Researcher: A tyrosine on one strand of the target, a lipoprotein from Enterobacterales, offers a binder both its ring and its backbone. Our binder is a nanobody, numbered sequentially along its chain rather than by an antibody scheme.

Target sequence: MNHYLRAFVISFFLTGCGNHLVFEPNKLPDGYIDQEYYVPITISGGTGPVVDLSYEIHPSNSGLKLVFSEKKYYTKYVYNNFTIEGKPQLQGIVTINIRGGVVASAGQYFEKQYEINIQK

Starting nanobody: ELQLVESGGGLVQAGGSLTVSCAASGFTFSTFWMGWSRQAPGKERELVAAIDLLGGTDYADTVKGRFTISRDNAKNTLYLQMNSLKPEDTAMYYCAKRILRRGGSSYYWGQGTQVTVSG

Computed backbone of the complex, before any changes:
């Protein structure tokens, strides 16, 4: 009996039921031009530490950055706690797109988009 | 446009050393996980070294202690220092940018640089 013939259906009907990571806060507060912005972020709810992460900030000259705690789990940096901080330079919406994954869980992928409204 | 351009490959005697480089452009290099993979003729491509945003590294067991990955974010350049080379290290070496997507990881690869270890 060929085991390869059985894999197709399960993937189609198993939707969205995995462990979703929780970002706290879920939404970011407004920022203000030239005022210090500082928001701690915690990612929780995964099957293990977040050891994979990449991100983009748009616009890139927003004046904001992510700062990571440099905490390790064995030999890998852990991205579960970081801050969004800086002095915003542009009025409007800043978007932050974060993608990553957790240790020991093939396919526990996450993607988070944050928006920050920067006012005068 | 996104580009990954490897260089520095060549012919090396067993026990020798070689550094390969990857010039990256078209994305914000410093905020991405990067890696090196290799593919020998007739074999599957394998990830041999990885480096995260903060410089944390990971290696395949077959290269631990001999290979060192590093990055220079100011130059948008990824490096692989290969020491104590063995004939089994003969492969095309590819720079990799990992992209996490629904359903798993995907990778952007360069054209590769050939490393040949004679011995």
């Amino acid at each position: 009996m060929n085991h390869y013939l059985r894999a197709f259906v399960i993937s189609f009907f198993l939707t969205g039921c995995g462990n979703h990571l929780v970002f706290e806060p879920n939404k970011l507060p407004d920022g203000y031009i030239d005022q210090e912005y500082y928001v701690p972020i915690t990612i929780s709810g995964g099957t293990g530490p977040v050891v994979d992460l990449s991100y983009e900030i748009h616009p890139s000259n927003s004046g904001l950055k992510l700062v990571f705690s440099e905490k390790k789990y064995y030999t890998k940096y852990v991205y579960n706690n970081f801050t969004i901080e800086g002095k915003p330079q542009l009025q409007g919406i800043v978007t932050i797109n974060i993608r990553g994954g957790v240790v020991a869980s093939a396919g526990q992928y996450f993607e988070k988009q944050y928006e920050i409204n920067i006012q005068k | 446009e996104l580009q990954l351009v490897e260089s520095g490959g060549g012919l090396v005697q067993a026990g020798g050393s070689l550094t390969v480089s990857c010039a990256a452009s078209g994305f914000t290099f410093s905020t991405f996980w990067m890696g090196w993979s290799r593919q020998a003729p007739g074999k599957e491509r394998e990830l041999v070294a990885a480096i995260d945003l903060l410089g944390g590294t990971d290696y395949a067991d077959t290269v631990k202690g001999r290979f060192t990955i590093s990055r220079d974010n100011a130059k948008n350049t990824l490096y692989l220092q290969m020491n104590s080379l063995k004939p089994e290290d003969t492969a095309m070496y590819y720079c990799a940018k990992r992209i996490l997507r629904r359903g798993g990881s995907s990778y952007y690869w360069g054209q590769g640089t050939q490393v040949t270890v004679s011995g």

Modeller: That is the target's Y55. Every structure and binding outcome here is a computational estimate, and none has been measured.

Researcher: The first round pairs T31->M in CDR1 with R98->K in CDR3. T31 lies against target Y55 and hydrogen-bonds to its backbone through both main chain and side chain, while R98 forms a salt bridge with target D52. Say whether the pair raises binding.

Modeller: It doesn't; predicted binding falls sharply. No reliable pose emerges, and the loss can't be assigned to either substitution. The start remains our baseline, the best design so far, on which each round builds.

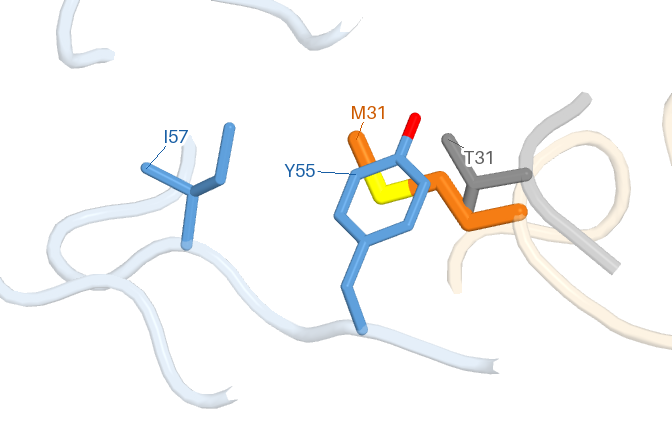
T31->M near target Y55 and I57, with the old side chain gray, the new one orange and target residues blue. Only one of the repeated predictions is pictured each time, with dashes for its possible hydrogen bonds; only those that persist from model to model count as bonds in the text.

Researcher: Is T31->N, at that same contact with Y55, a gain or a loss?

Modeller: Seemingly neither; the prediction is a wash, so the baseline stays. Asparagine keeps the backbone bonds and packing and adds a hydrogen bond to Y55. That bond may only repay the cost of taking the amide out of water.

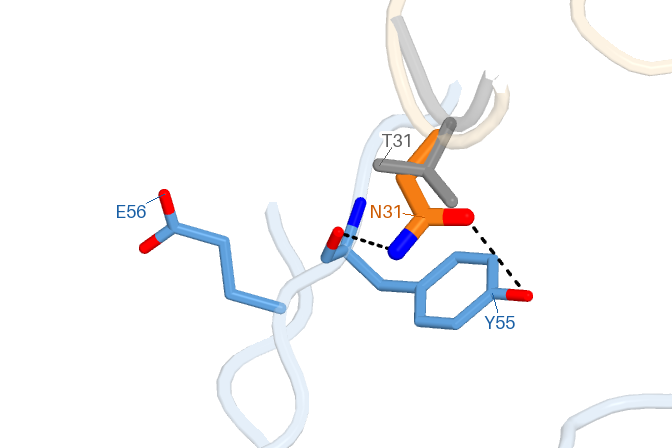
T31->N beside target Y55 and E56.

Researcher: L54 in CDR2 nestles against the target's F68, Y77 and Y79, while R101 in CDR3 only grazes target Y109. Does L54->V with R101->K give the target a stronger partner?

Modeller: No, a much weaker one is predicted, with no dependable pose. Valine may be too short to reach those rings, though the lysine could share the blame.

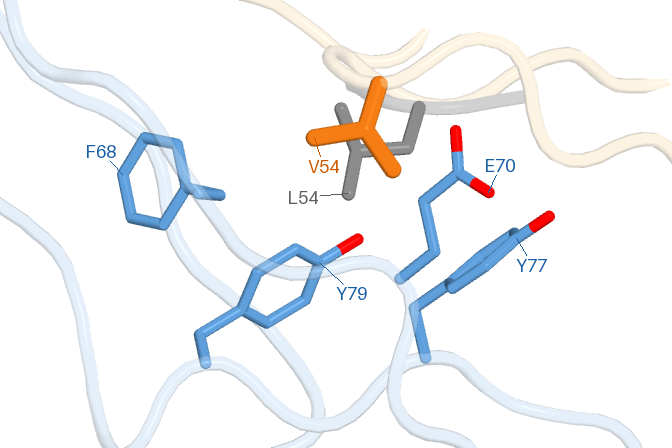
L54->V with target F68, E70, Y77 and Y79.

Researcher: Does L54->W alone, facing the same aromatic cluster, weaken the interaction?

Modeller: Yes, it weakens the modelled interaction. The binder's placement becomes uncertain, so I can only infer that the bulky indole fits poorly where leucine sits.

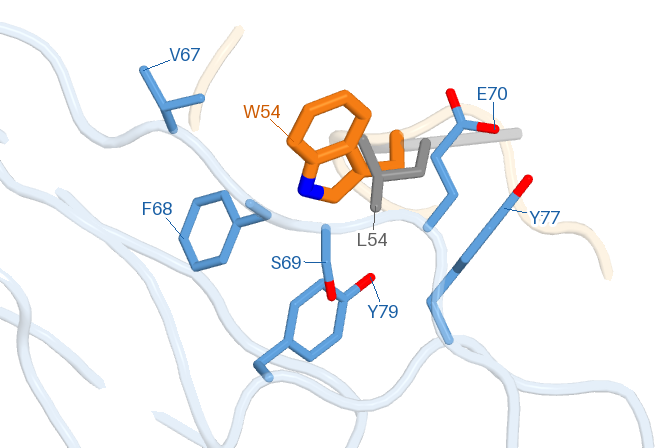
L54->W among target residues including F68, Y77 and Y79.

Researcher: The binder's own D52, in CDR2, hydrogen-bonds to target Y79. How does binding shift, if at all, with D52->N?

Modeller: It shifts steeply downward in the prediction, leaving no trustworthy pose. Asparagine is nearly the same size, but it replaces an acceptor oxygen with a donor group, which might upset the local hydrogen bonding.

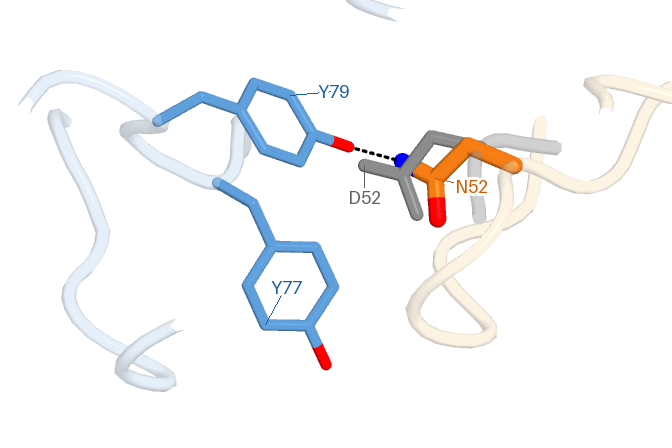
D52->N near target Y77 and Y79.

Researcher: F32 in CDR1 rests across the target's S54 and E56. Say whether F32->E raises binding.

Modeller: It doesn't; it lowers predicted binding, and the complex has no clear arrangement. Losing the ring and bringing a negative charge near E56 are both plausible costs.

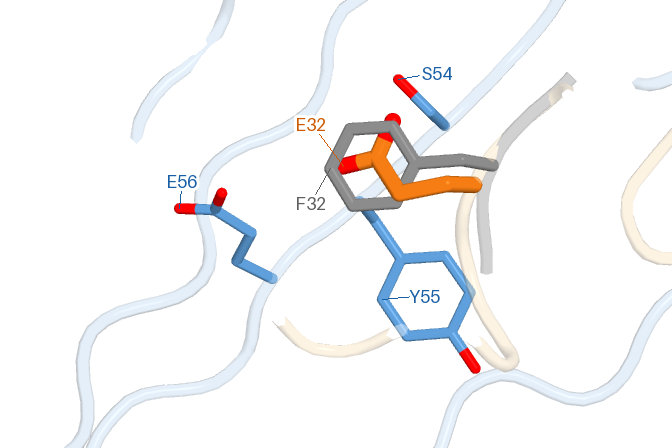
F32->E with target S54, Y55 and E56.

Researcher: Back at the binder's L54, against target F68, Y77 and Y79, is L54->F a gain or a loss?

Modeller: Seemingly a large loss, as computed, with no credible pose. Aromatic neighbours don't guarantee that another ring will fit. Together with tryptophan and the valine pair, this suggests that leucine's shape matters beyond its hydrophobicity.

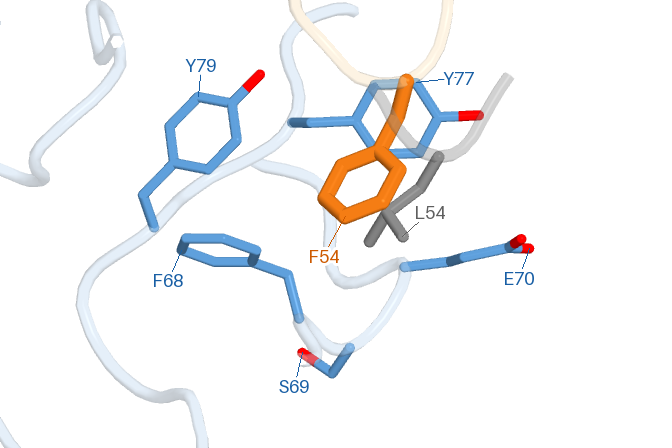
L54->F among target residues including F68, Y77 and Y79.

Researcher: Does F32->T, replacing the ring over target S54 and E56, make a stronger partner than the baseline?

Modeller: No, a far weaker one is expected, and it can't be placed with confidence. Threonine is neutral, so repulsion can't explain both losses at this position. The missing flat surface is the likelier common cause.

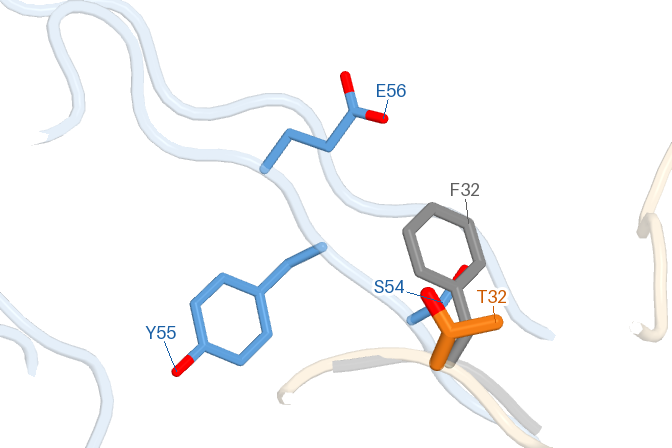
F32->T beside target S54, Y55 and E56.

Researcher: The binder's L53, in CDR2, touches the target's L53 and Y55. Does L53->I weaken the interaction?

Modeller: No, the predicted interaction tightens, and this becomes the baseline. Isoleucine keeps those contacts and also reaches target F68 and Y79, while binder W33 gains a backbone hydrogen bond to target S54. Branching closer to the backbone probably fills the space between the strand and the aromatic cluster better.

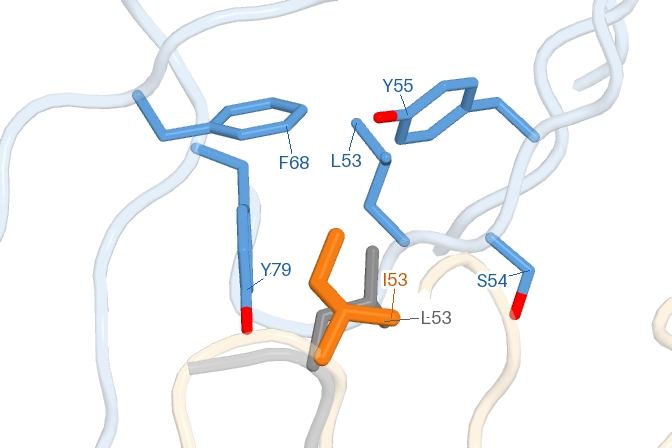
L53->I with target L53, S54, Y55, F68 and Y79.

Researcher: With I53 carried forward, how does binding shift when F32->H changes the ring lying on target S54 and E56?

Modeller: It doesn't shift appreciably in the model, so F32 stays. Histidine covers both residues and adds a hydrogen bond to E56. That supports the idea that a flat ring is what counts here.

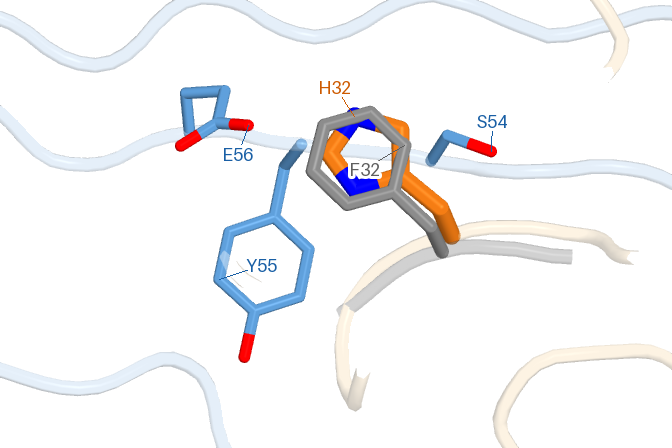
F32->H against target S54, Y55 and E56.

Researcher: Say whether D52->I, at the binder's hydrogen bond to target Y79, raises binding.

Modeller: It doesn't; computed binding drops a long way, and no convincing pose remains. Isoleucine's side chain can't make that bond, and its branched bulk may also crowd the site.

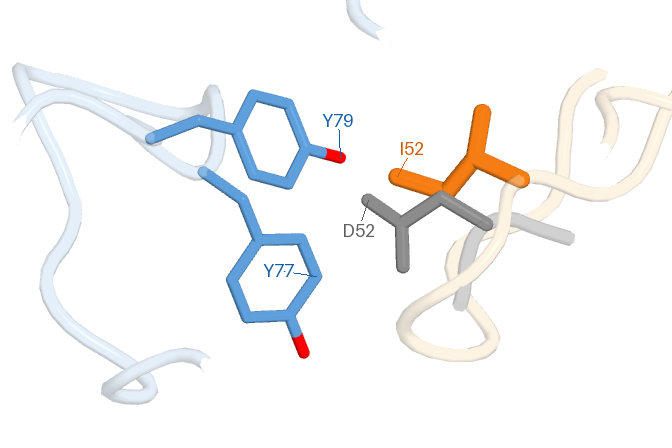
D52->I near target Y77 and Y79.

Researcher: This round combines T31->N and W33->V in CDR1. T31 packs and bonds with target Y55, and W33 has its backbone bond to target S54. Gain or loss?

Modeller: Seemingly a large gain in predicted binding, and both enter the baseline. N31 keeps the main-chain pairing and packing with Y55, trading threonine's other backbone bond for a new hydrogen bond to that tyrosine. V33 retains the S54 bond. In CDR3, R98 and L100 now touch S54, I99 gains a backbone bond to target R99, and L100 leaves target G100 and Y109.

Since T31->N alone is neutral on the starting design, I suspect that removing tryptophan's bulk lets the loops settle. But W33->V has no round of its own, so the two may cooperate.

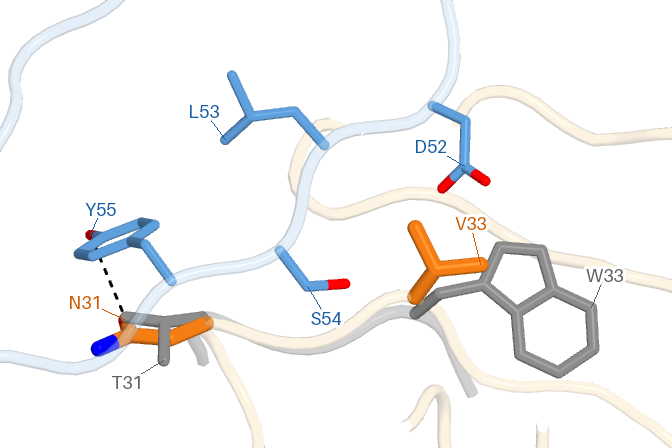
T31->N and W33->V with target D52, L53, S54 and Y55.

Researcher: S106 in CDR3 only brushes target R99. Does S106->N give the target a stronger partner?

Modeller: Yes, a stronger one by prediction, and it is the new baseline. Asparagine hydrogen-bonds to R99, probably because it reaches farther than serine. Binder V33 also gains contact with target D52. The design improves even though binder R98 loses its salt bridge to D52 and its contact with S54, and binder L100 comes away from R99.

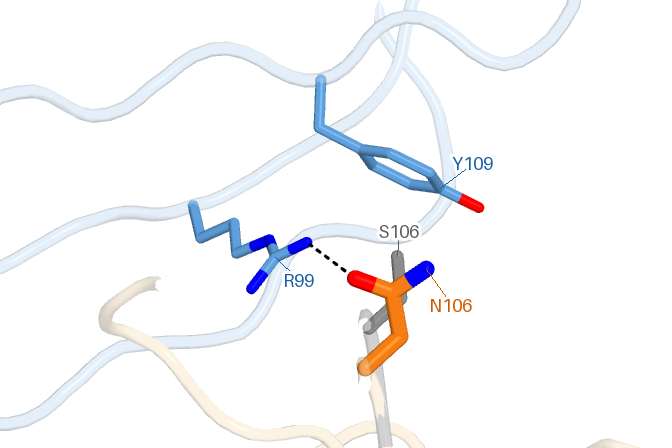
S106->N beside target R99 and Y109.

Researcher: Binder D52 bonds to target Y79, and binder I99 has its backbone bond to target R99. Does D52->S with I99->T weaken the interaction?

Modeller: No, the modelled interaction is essentially unaffected, and neither is kept. Serine preserves the Y79 bond, while threonine keeps the backbone bond and adds another to R99. The binder's R98 regains its salt bridge, its R101 makes a backbone bond to R99, and its R102 meets target E111, though V33 leaves target D52. A small hydroxyl may stand in for aspartate, or the CDR3 gains may mask a cost.

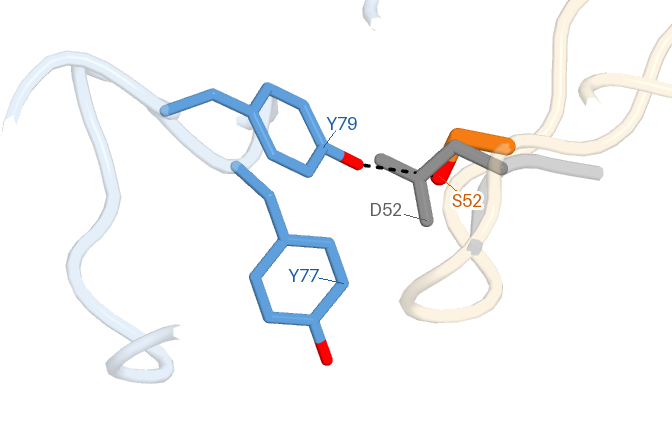
D52->S near target Y77 and Y79.

Researcher: How does binding shift with D52->L, again replacing the binder's link to target Y79?

Modeller: It shifts downward in the prediction. Leucine merely skims the target's V51, D52 and Y79. Binder I53 picks up contact with target L53 and the R98 salt bridge returns, while V33 loses its contact with target D52. Across this position's variants, the likely need is a well-aligned bond to Y79, which even asparagine apparently can't supply.

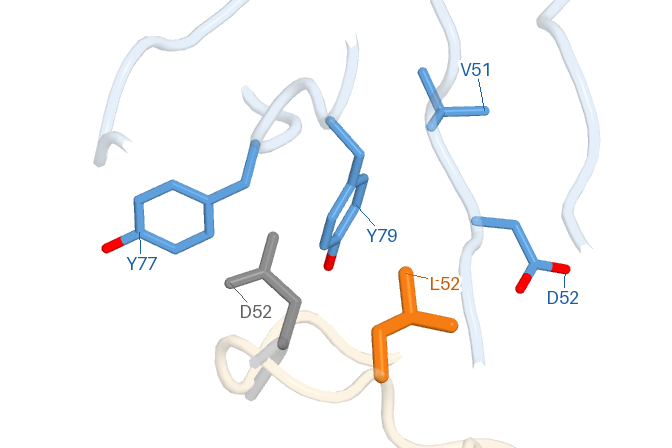
D52->L with target V51, D52, Y77 and Y79.

Researcher: In the baseline, binder N31 bonds to and lies against target Y55, and binder L100 sits on target S54, Y55, E56 and N97. Say whether N31->L with L100->Y raises binding.

Modeller: It doesn't; it lowers predicted binding, and the pose moves. L31 keeps the main-chain pairing and packing but loses asparagine's extra bond. Y100 hydrogen-bonds to target D52 and S54, and lies against them and R99, G100 and Y109. Binder R98 recovers its salt bridge and escapes the like charge of target R99, but V33's contact with D52 and I99's backbone bond disappear. The rearrangement may cost more than it gains, though neither substitution can be singled out.

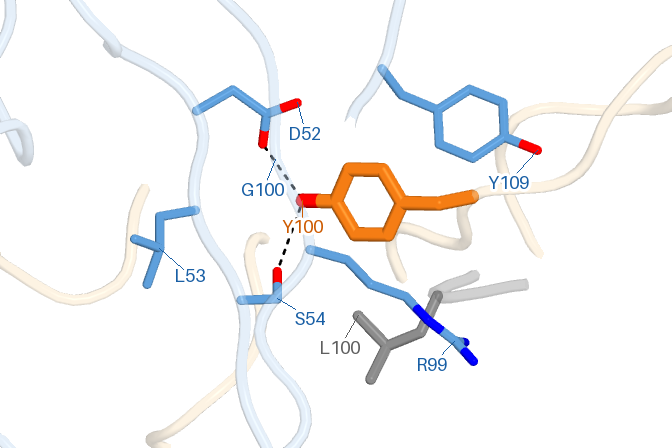
L100->Y, with the old binder laid onto the new pose, among target D52, L53, S54, R99, G100 and Y109.

Researcher: D58 in CDR2 forms a salt bridge with target K76. Is D58->L a gain or a loss?

Modeller: Seemingly a loss, as modelled. Leucine hardly reaches K76. Elsewhere binder F32 meets target Y55, binder R98 meets target S54, and binder R101 makes a backbone bond to target R99, but these apparently don't make up for the missing charge pair.

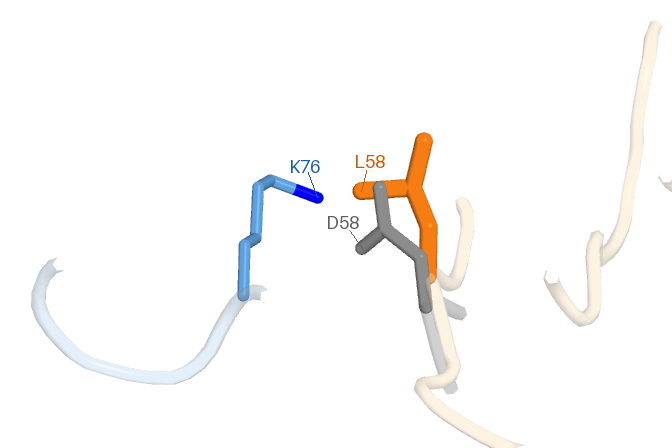
D58->L beside target K76.

Researcher: Which variant ranks highest overall?

Modeller: The one carrying T31->N, W33->V, L53->I and S106->N. Its predicted binding is far better than the start's, and its interface is modelled with confidence.

Its sequence: ELQLVESGGGLVQAGGSLTVSCAASGFTFSNFVMGWSRQAPGKERELVAAIDILGGTDYADTVKGRFTISRDNAKNTLYLQMNSLKPEDTAMYYCAKRILRRGGSNYYWGQGTQVTVSG

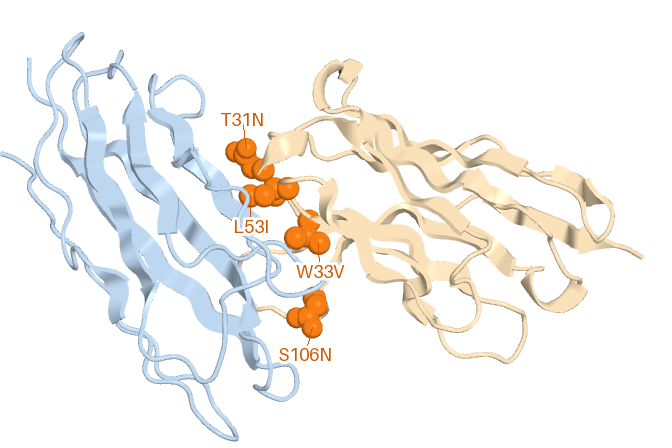
The whole final complex, with the target pale blue, the binder pale orange and the side chains that differ from the start as orange spheres.

Researcher: What does this target want from a binder?

Modeller: Along the target strand from S54 to E56, the predictions favor backbone hydrogen bonds from CDR1, with a small polar residue at 31, a flat ring at 32, and valine at 33 alongside N31. In CDR2 they favor isoleucine at 53 and leucine at 54 against the target's aromatic rings, aspartate or possibly serine at 52 to bond with target Y79, and a negative charge at 58 facing target K76. In CDR3, the best design holds target R99 through N106 and a backbone bond from I99, with L100 lying across the target's strands.

They disfavor large rings at binder position 54, asparagine or hydrophobic side chains at 52, and removing the ring at 32 or the charge at 58. Extra hydrogen bonds often leave predicted binding flat, so shape and placement appear to matter more than adding contacts.